Q: What chemical problem does this site on the DUF4399 domain-containing protein, a bacterial target, pose for a binder?

A: Its strands and loops mix nonpolar side chains with charged groups and exposed backbone. A helical minibinder has to cover the greasy patches while leaving the polar groups with partners or water. All structures and outcomes here come from computation, not from an assay.

Q: These are the starting sequences.

Target: MQTHTLRMTTVLLASLAAARCGQPASAEPRVFFVQPQDDAAVKSPVRLEFGVENFQVAAVPQAEVKETRPNLGHHHVAVDADCLPPGSVIPRAAPWVHFGDGKNVIDMQLPAGQHRLTLQIGDDLHRTIDGLCSRVTVNVTE

Binder: NELDRILDELEKVVELAIEKMAKADSPEDREIIKKLLKKYEKIIAKIESKPEEEFTEKQKARLFRAQILLNAAITQYLYGQ

Predicted structure:
Amino acid sequence: MQTHTLRMTTVLLASLAAARCGQPASAEPRVFFVQPQDDAAVKSPVRLEFGVENFQVAAVPQAEVKETRPNLGHHHVAVDADCLPPGSVIPRAAPWVHFGDGKNVIDMQLPAGQHRLTLQIGDDLHRTIDGLCSRVTVNVTE
Amino acid sequence: NELDRILDELEKVVELAIEKMAKADSPEDREIIKKLLKKYEKIIAKIESKPEEEFTEKQKARLFRAQILLNAAITQYLYGQ
């Protein structure tokens, strides 16, 4: 009886390792809305949930920032504003909201109607990073 | 016209509320913000009591923008950093 089970398991692991082909490629950092989905119809308050890939989200340091940390930043949201050019300082004014504590989920009150939401990463000095912006349209119902 | 006066008042209250929320650092400031938000709500209720067809597209855009700006500022005030 059964030494075949161990050999078949070993072969399967080797096959899986080969199949793993180490993926690649997708080292590019990105930011995206987990909620809402593009063109979603939702009620206010709107649950906003943010996600990242190949990037770290953390709170801005409490101490004076002399240098930014590579591949690390925090979320910002704007209502009805465009993605900012790379290296821009994100305004500390409406319609921009800064989540410098590193949070990635909030509820936002919005008037009924269509809104374009912009999710923008900024570094420890609140400067934008190339490619780290995403936008969705939301239809807010009463 | 009456709708323009109401929107002028709305925009003034929104501007004051945003400014106060940006600089708030005391219980007294939080009370002033609460009063401004209550005044805002009364103005919105007055606007909502009127038929939509009384508003021009420009007046609707003023209302929409004011609400967006205030709600972004409230979100920053409550949850932002």

Where do they meet?

A: Mainly along the binder's third helix, from Phe64 to Tyr79, and at its terminal Gln81. Each candidate is compared with the template, the best design so far. Mutations are always in the binder.

Q: Can I order Leu69→Gln without worrying about losing binding?

A: No, predicted binding drops. Leu69, in the third helix, rests against the target's Ala94 and Pro95, while Gln keeps only Ala94. A polar amide is probably a poor cover for this nonpolar loop.

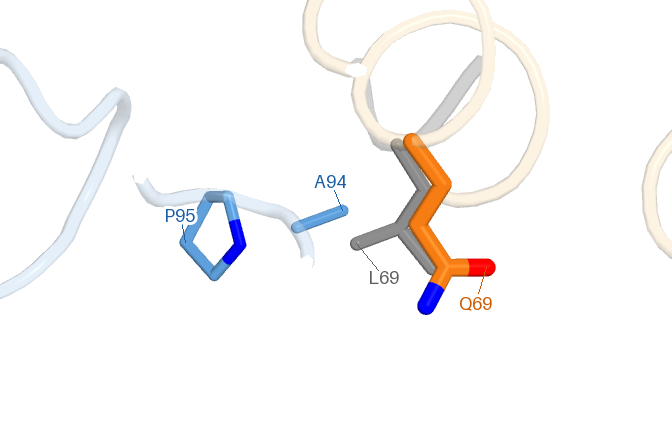
Leu69→Gln beside target Ala94 and Pro95, with the old side chain gray, the new one orange and target residues blue. Each close-up shows one of several predicted models, with close polar atoms joined by dashes; the text follows the consensus of the predictions, so the two can differ.

Q: Tell me whether Leu69→Asn affects binding.

A: It seems to: modelled binding weakens. The shorter amide also loses the target's Pro95, which suggests that the proline ring needs a hydrocarbon partner.

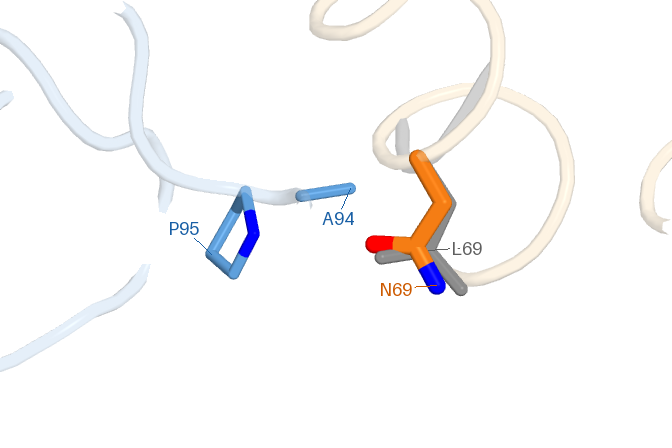
Leu69→Asn beside target Ala94 and Pro95.

Q: Is the Ile68→Thr candidate predicted to bind more strongly?

A: No, it is predicted to bind more weakly. Ile68 touches the target's Val79, Pro111 and His115, and Thr retains only Val79. The cost may lie in placing a hydroxyl against that nonpolar side chain.

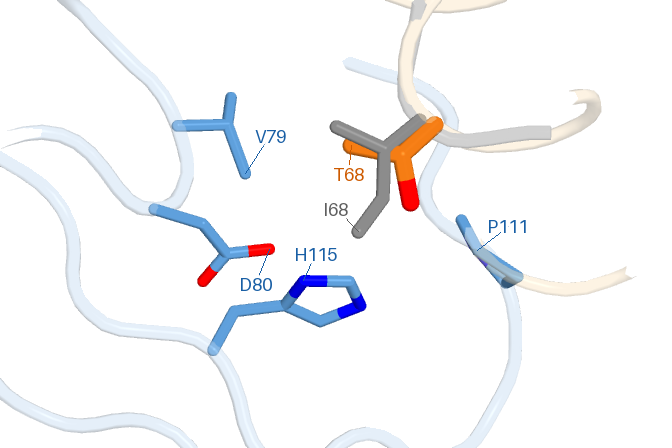
Ile68→Thr among target Val79, Asp80, Pro111 and His115.

Q: Would you expect Asn71→Gln, Ala73→Trp and Gly80→Phe together to destabilise the complex?

A: Yes, severely, and no reliable binding arrangement is predicted. In the template, Asn71 hydrogen-bonds to the backbone of target Gln109, Ala73 grazes Ala94, and Gly80 grazes His98 and Phe99. All the replacements add bulk, but this candidate cannot separate their effects.

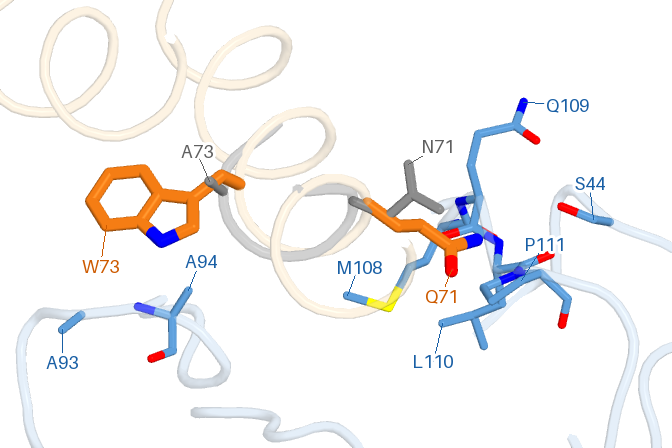
Asn71→Gln and Ala73→Trp, laid onto the template's pose near target Ala94, Gln109 and Pro111.

Q: Does Glu15→Gln with Gln81→Asn reduce binding?

A: No, predicted binding holds, and the template stays. Position 15, in the first helix, has no lasting target contact either way. Asn81 keeps the backbone hydrogen bond to the target's His98, gives up one to Arg92, and adds bonds to Gly100 and Asp101. The tail rearranges its contacts without an evident net gain.

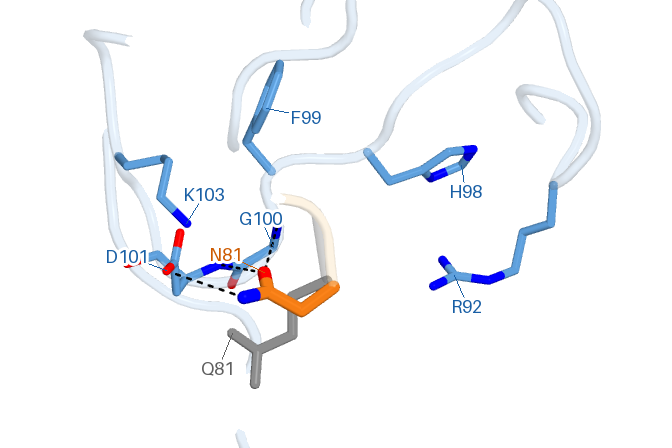
Gln81→Asn near target Arg92, His98, Gly100 and Asp101.

Q: Can I order Gln67→Tyr without risking binding?

A: No, binding is expected to fall sharply. Gln67 lies against the target's Pro111, and with Tyr the complex cannot be placed with confidence. Aromatic rings often suit proline, but a rigid ring may not fit here.

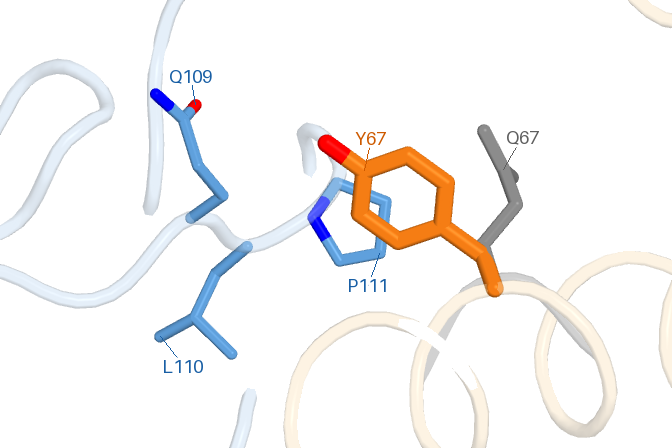
Gln67→Tyr near target Gln109, Leu110 and Pro111.

Q: Tell me whether Ala73→Trp alone affects binding.

A: It seems to: predicted binding weakens greatly, leaving no trustworthy pose. Ala73 only brushes the target's Ala94, and there may be no room for an indole beside that loop. This mutation could by itself account for the earlier triple's result, though that does not clear its companions.

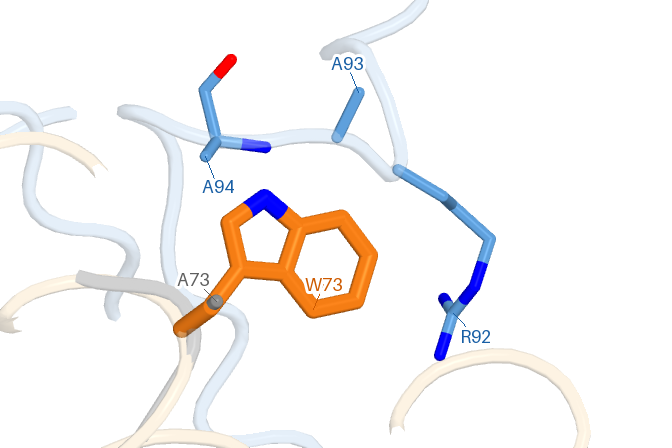
Ala73→Trp, laid onto the template's pose beside target Arg92, Ala93 and Ala94.

Q: Is the Gln76→Tyr candidate predicted to bind more strongly?

A: No, far more weakly, with its placement uncertain. Gln76 lies on the target strand at Val97 and His98 and hydrogen-bonds to the His98 backbone. Tyr probably cannot reproduce that amide's reach and bonding geometry.

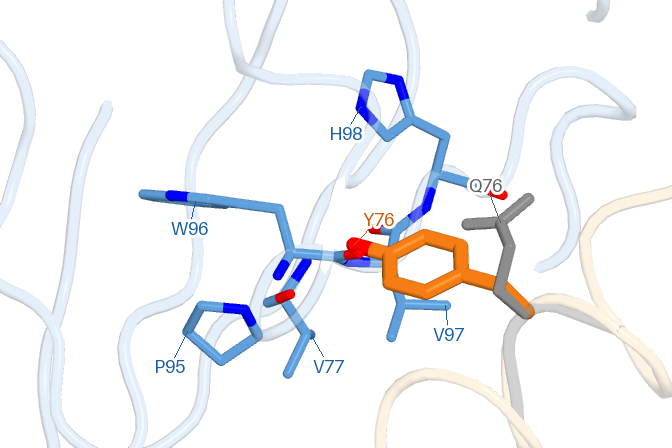
Gln76→Tyr, laid onto the template's pose near target Trp96, Val97 and His98.

Q: Would you expect Phe64→Lys with Asn71→His to destabilise the complex?

A: No, the complex is predicted to be stabilised, and this becomes the template. Phe64 leaned on the target's Pro111 and His115, whereas Lys forms a salt bridge with Asp80 and a hydrogen bond to the Gln114 backbone. His71 loses Asn's hydrogen bond but spreads across Gln109, Leu110 and Pro111.

The binder's Thr75 now bonds to the Gln109 backbone and touches Phe99, and its Tyr79 reaches Asp107. Charge pairing and broader packing may both help, but neither mutation is isolated.

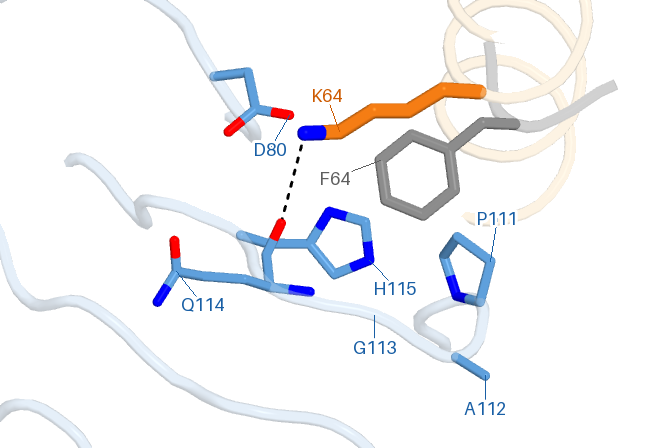
Phe64→Lys near target Asp80, Pro111, Gln114 and His115.

Q: Does combining Leu69→Ile, Gln76→Lys and Leu78→Glu reduce binding?

A: Yes, predicted binding falls steeply, with no dependable structure for the complex. The candidate reshapes the side chain on target Ala94 and Pro95, removes the amide bonded to His98, and puts a charge where Leu78 skims Gln109. Any of these could contribute.

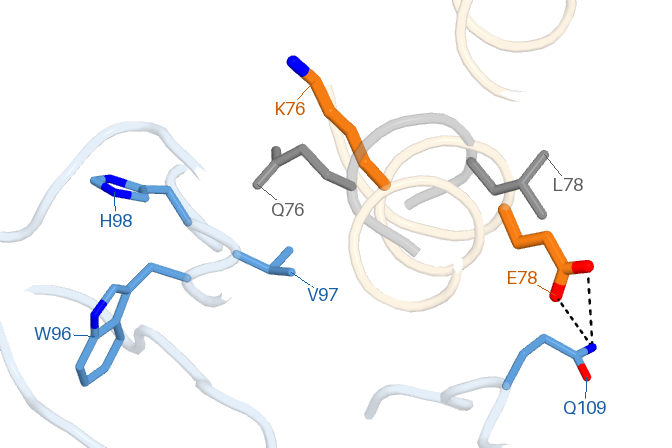
Gln76→Lys and Leu78→Glu near target Val97, His98 and Gln109.

Q: Can I safely order Leu69→Phe with Ala72→Phe?

A: No, a large loss of binding is predicted, and the pose becomes unreliable. Both original residues sit against the target's Ala94 and Pro95. The rings are nonpolar, but together they may crowd that loop.

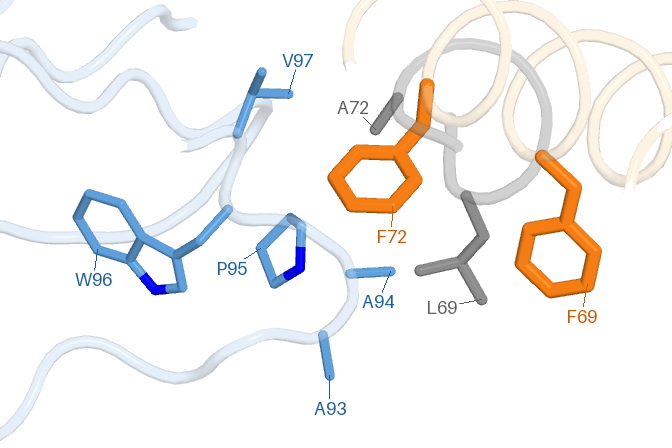
Ala72→Phe and Leu69→Phe near target Ala94, Pro95 and Trp96.

Q: Tell me whether Glu48→Arg affects binding.

A: It doesn't appear to in the prediction, so it is not kept. Glu48, in the second helix, has no steady partner, while Arg forms a salt bridge with the target's terminal Glu142. An exposed ion pair away from the main interface may gain little over contact with water.

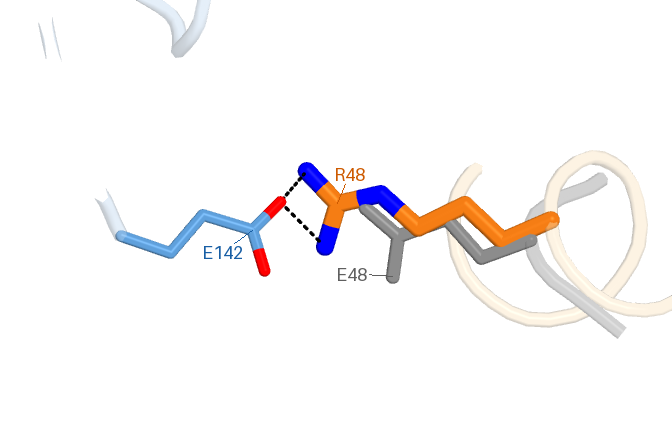
Glu48→Arg beside target Glu142.

Q: Is the Ile68→Val candidate predicted to bind more strongly?

A: Yes, it is, and Val68 enters the template. Ile touches the target's Val79 and His115 in this background, and Val only Val79, so the contacts alone do not explain the gain. Val resembles Thr in shape but lacks its hydroxyl, suggesting a preference for a compact, fully nonpolar group, although Thr was tried on an earlier template.

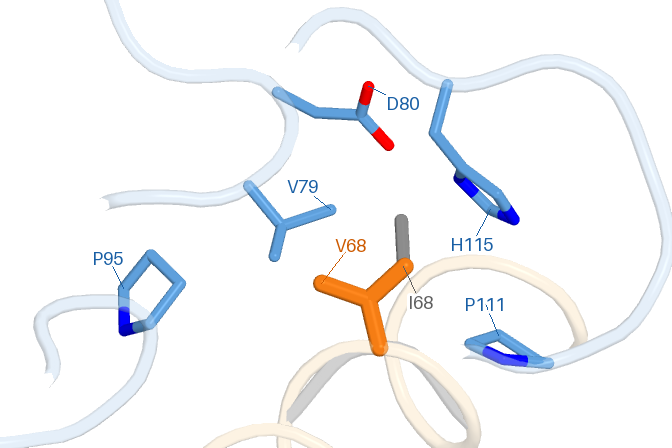
Ile68→Val among target Val79, Asp80, Pro95, Pro111 and His115.

Q: Would you expect Glu48→Ile with Gln76→Arg to destabilise the complex?

A: Yes, strongly, and the predicted docking is doubtful. Ile48 removes an acid near the target's Glu142, which should relieve repulsion. Arg76 replaces the amide bonded to the His98 backbone, making it the likelier cause, though that is an inference.

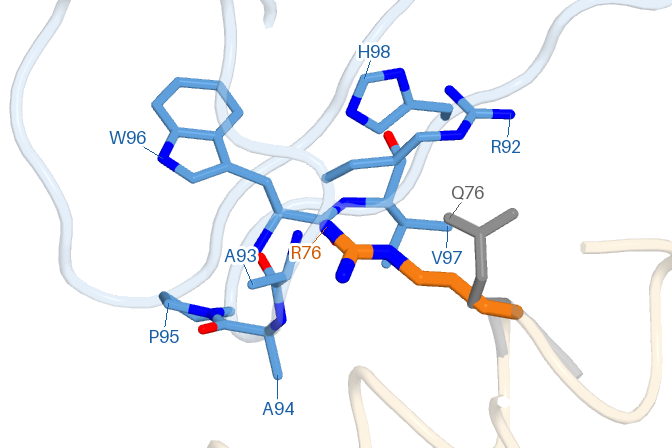
Gln76→Arg, laid onto the template's pose near target Pro95, Val97 and His98.

Q: Does the set Lys64→Gly, Arg65→Glu and Gln76→Asn reduce binding?

A: Yes, modelled binding drops heavily, and no credible pose emerges. Gly removes the side chain that meets target Gln114 and His115, and it tends to loosen helices. Glu65 reverses a charge at the fringe of Pro95, and Asn76 may be too short to reach the His98 backbone. Their shares are unknown.

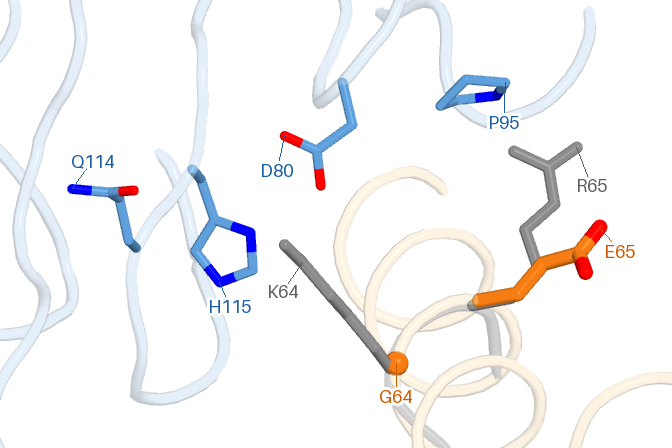
Lys64→Gly and Arg65→Glu, laid onto the template's pose near target Asp80, Pro95, Gln114 and His115.

Q: Can I order Gln67→Lys without worrying about losing binding?

A: Yes, binding is predicted to improve, and Lys67 joins the template. Both residues rest on the target's Pro111, so no new contact accounts for this. Lysine's flexible hydrocarbon stem may settle on the proline better than Gln or rigid Tyr.

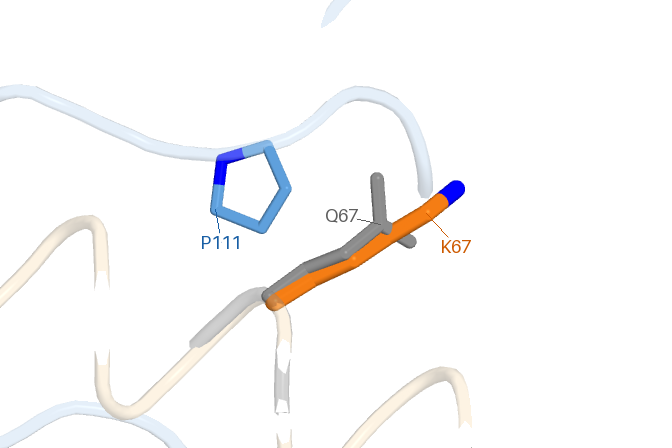
Gln67→Lys beside target Pro111.

Q: Tell me whether Tyr79→His affects binding.

A: Not appreciably, by prediction, and the template is unchanged. The binder's Tyr79, near the end of the third helix, lies against target Asp107, while His only skims Asp107 and Phe99. The tyrosine's packing seems to contribute little here.

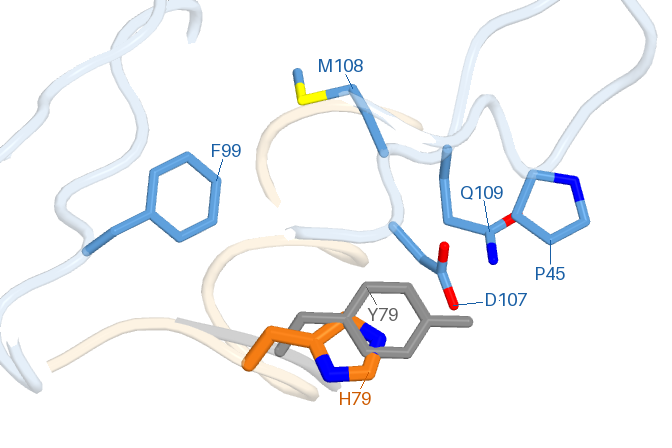
Tyr79→His near target Phe99, Asp107 and Met108.

Q: Is a candidate with Lys64→Arg, Ile74→Leu and Tyr79→His predicted to bind more strongly?

A: Yes, predicted binding rises, and all three are carried forward. In the outgoing template, Lys64 makes only glancing contact with the target's Asp80, Gln114 and His115. Arg, whose guanidinium can serve several partners, forms a salt bridge with Asp80 and hydrogen-bonds to His115 and the Gln114 backbone. Leu74 settles on Gln109, which Ile merely grazed, and the binder's Leu78 joins it.

His79 moves from Tyr's place at Asp107 to Phe99, Asp101 and Ile106, hydrogen-bonding to Asp101. The binder's Gln81 loses its hold on His98 and Gly100. Since His79 alone made no clear difference, the gain probably needs at least one of the other mutations.

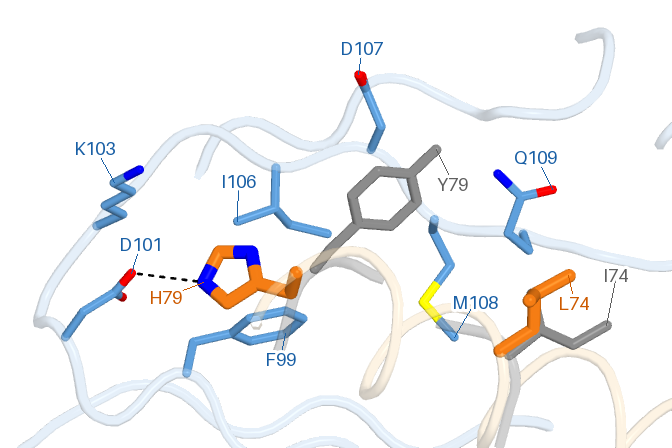
Tyr79→His and Ile74→Leu near target Phe99, Asp101, Ile106 and Gln109.

Q: Would you expect Val68→Leu to destabilise the complex?

A: Yes, it is predicted to be less stable, so Val stays. Leu keeps the target's Val79 and adds Pro111, but the binder's Arg64 loses its hydrogen bonds to Gln114 and His115. The extra bulk may disturb this neighbour one helical turn away.

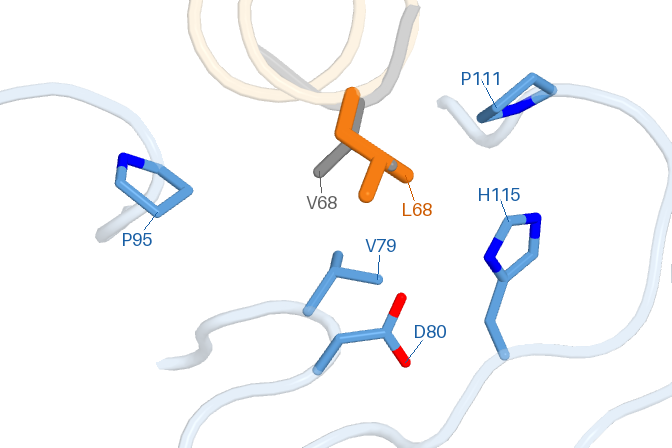
Val68→Leu among target Val79, Asp80, Pro95, Pro111 and His115.

Q: Which design comes out best overall?

A: The one carrying Phe64→Arg, Gln67→Lys, Ile68→Val, Asn71→His, Ile74→Leu and Tyr79→His. It is predicted to bind far better than the start, with a confidently modelled interface.

Its sequence is: NELDRILDELEKVVELAIEKMAKADSPEDREIIKKLLKKYEKIIAKIESKPEEEFTEKQKARLRRAKVLLHAALTQYLHGQ

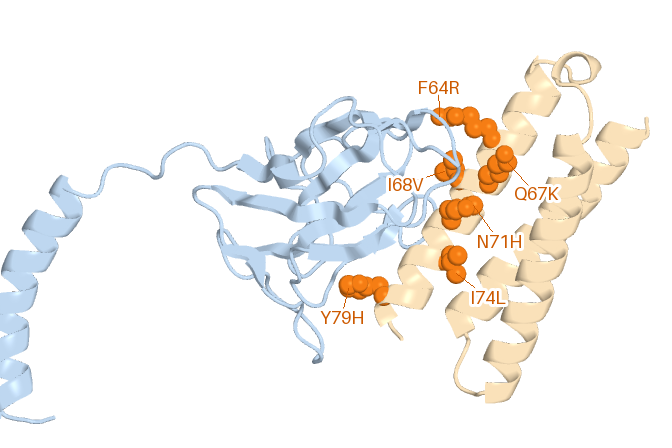
The final complex, with the target pale blue, the binder pale orange and side chains that differ from the start as orange spheres.

Q: What does this target want from a binder?

A: The predictions favor a closely fitted third helix. Its nonpolar contacts are compact Val68 on target Val79, and Leu69 and small Ala72 on Ala94 and Pro95. Flexible Lys67 suits Pro111. Gln76 and Thr75 lie on the target's Val97 and supply hydrogen bonds to the backbone of His98 and Gln109, respectively.

Around these, the predictions favor a basic Arg64 facing target Asp80, a His71 ring across Gln109 to Pro111, Leu74 on Gln109 and His79 beside Asp101, though these gains appear only in combinations.

They argue against polar groups at binder positions 68 and 69, extra bulk at 68, and large aromatics at 67, at 73, or at 69 and 72 together. Gln76 is best left alone, since every candidate that replaces it fares far worse. Extra polar contacts at the tail or from the second helix bring no clear predicted benefit.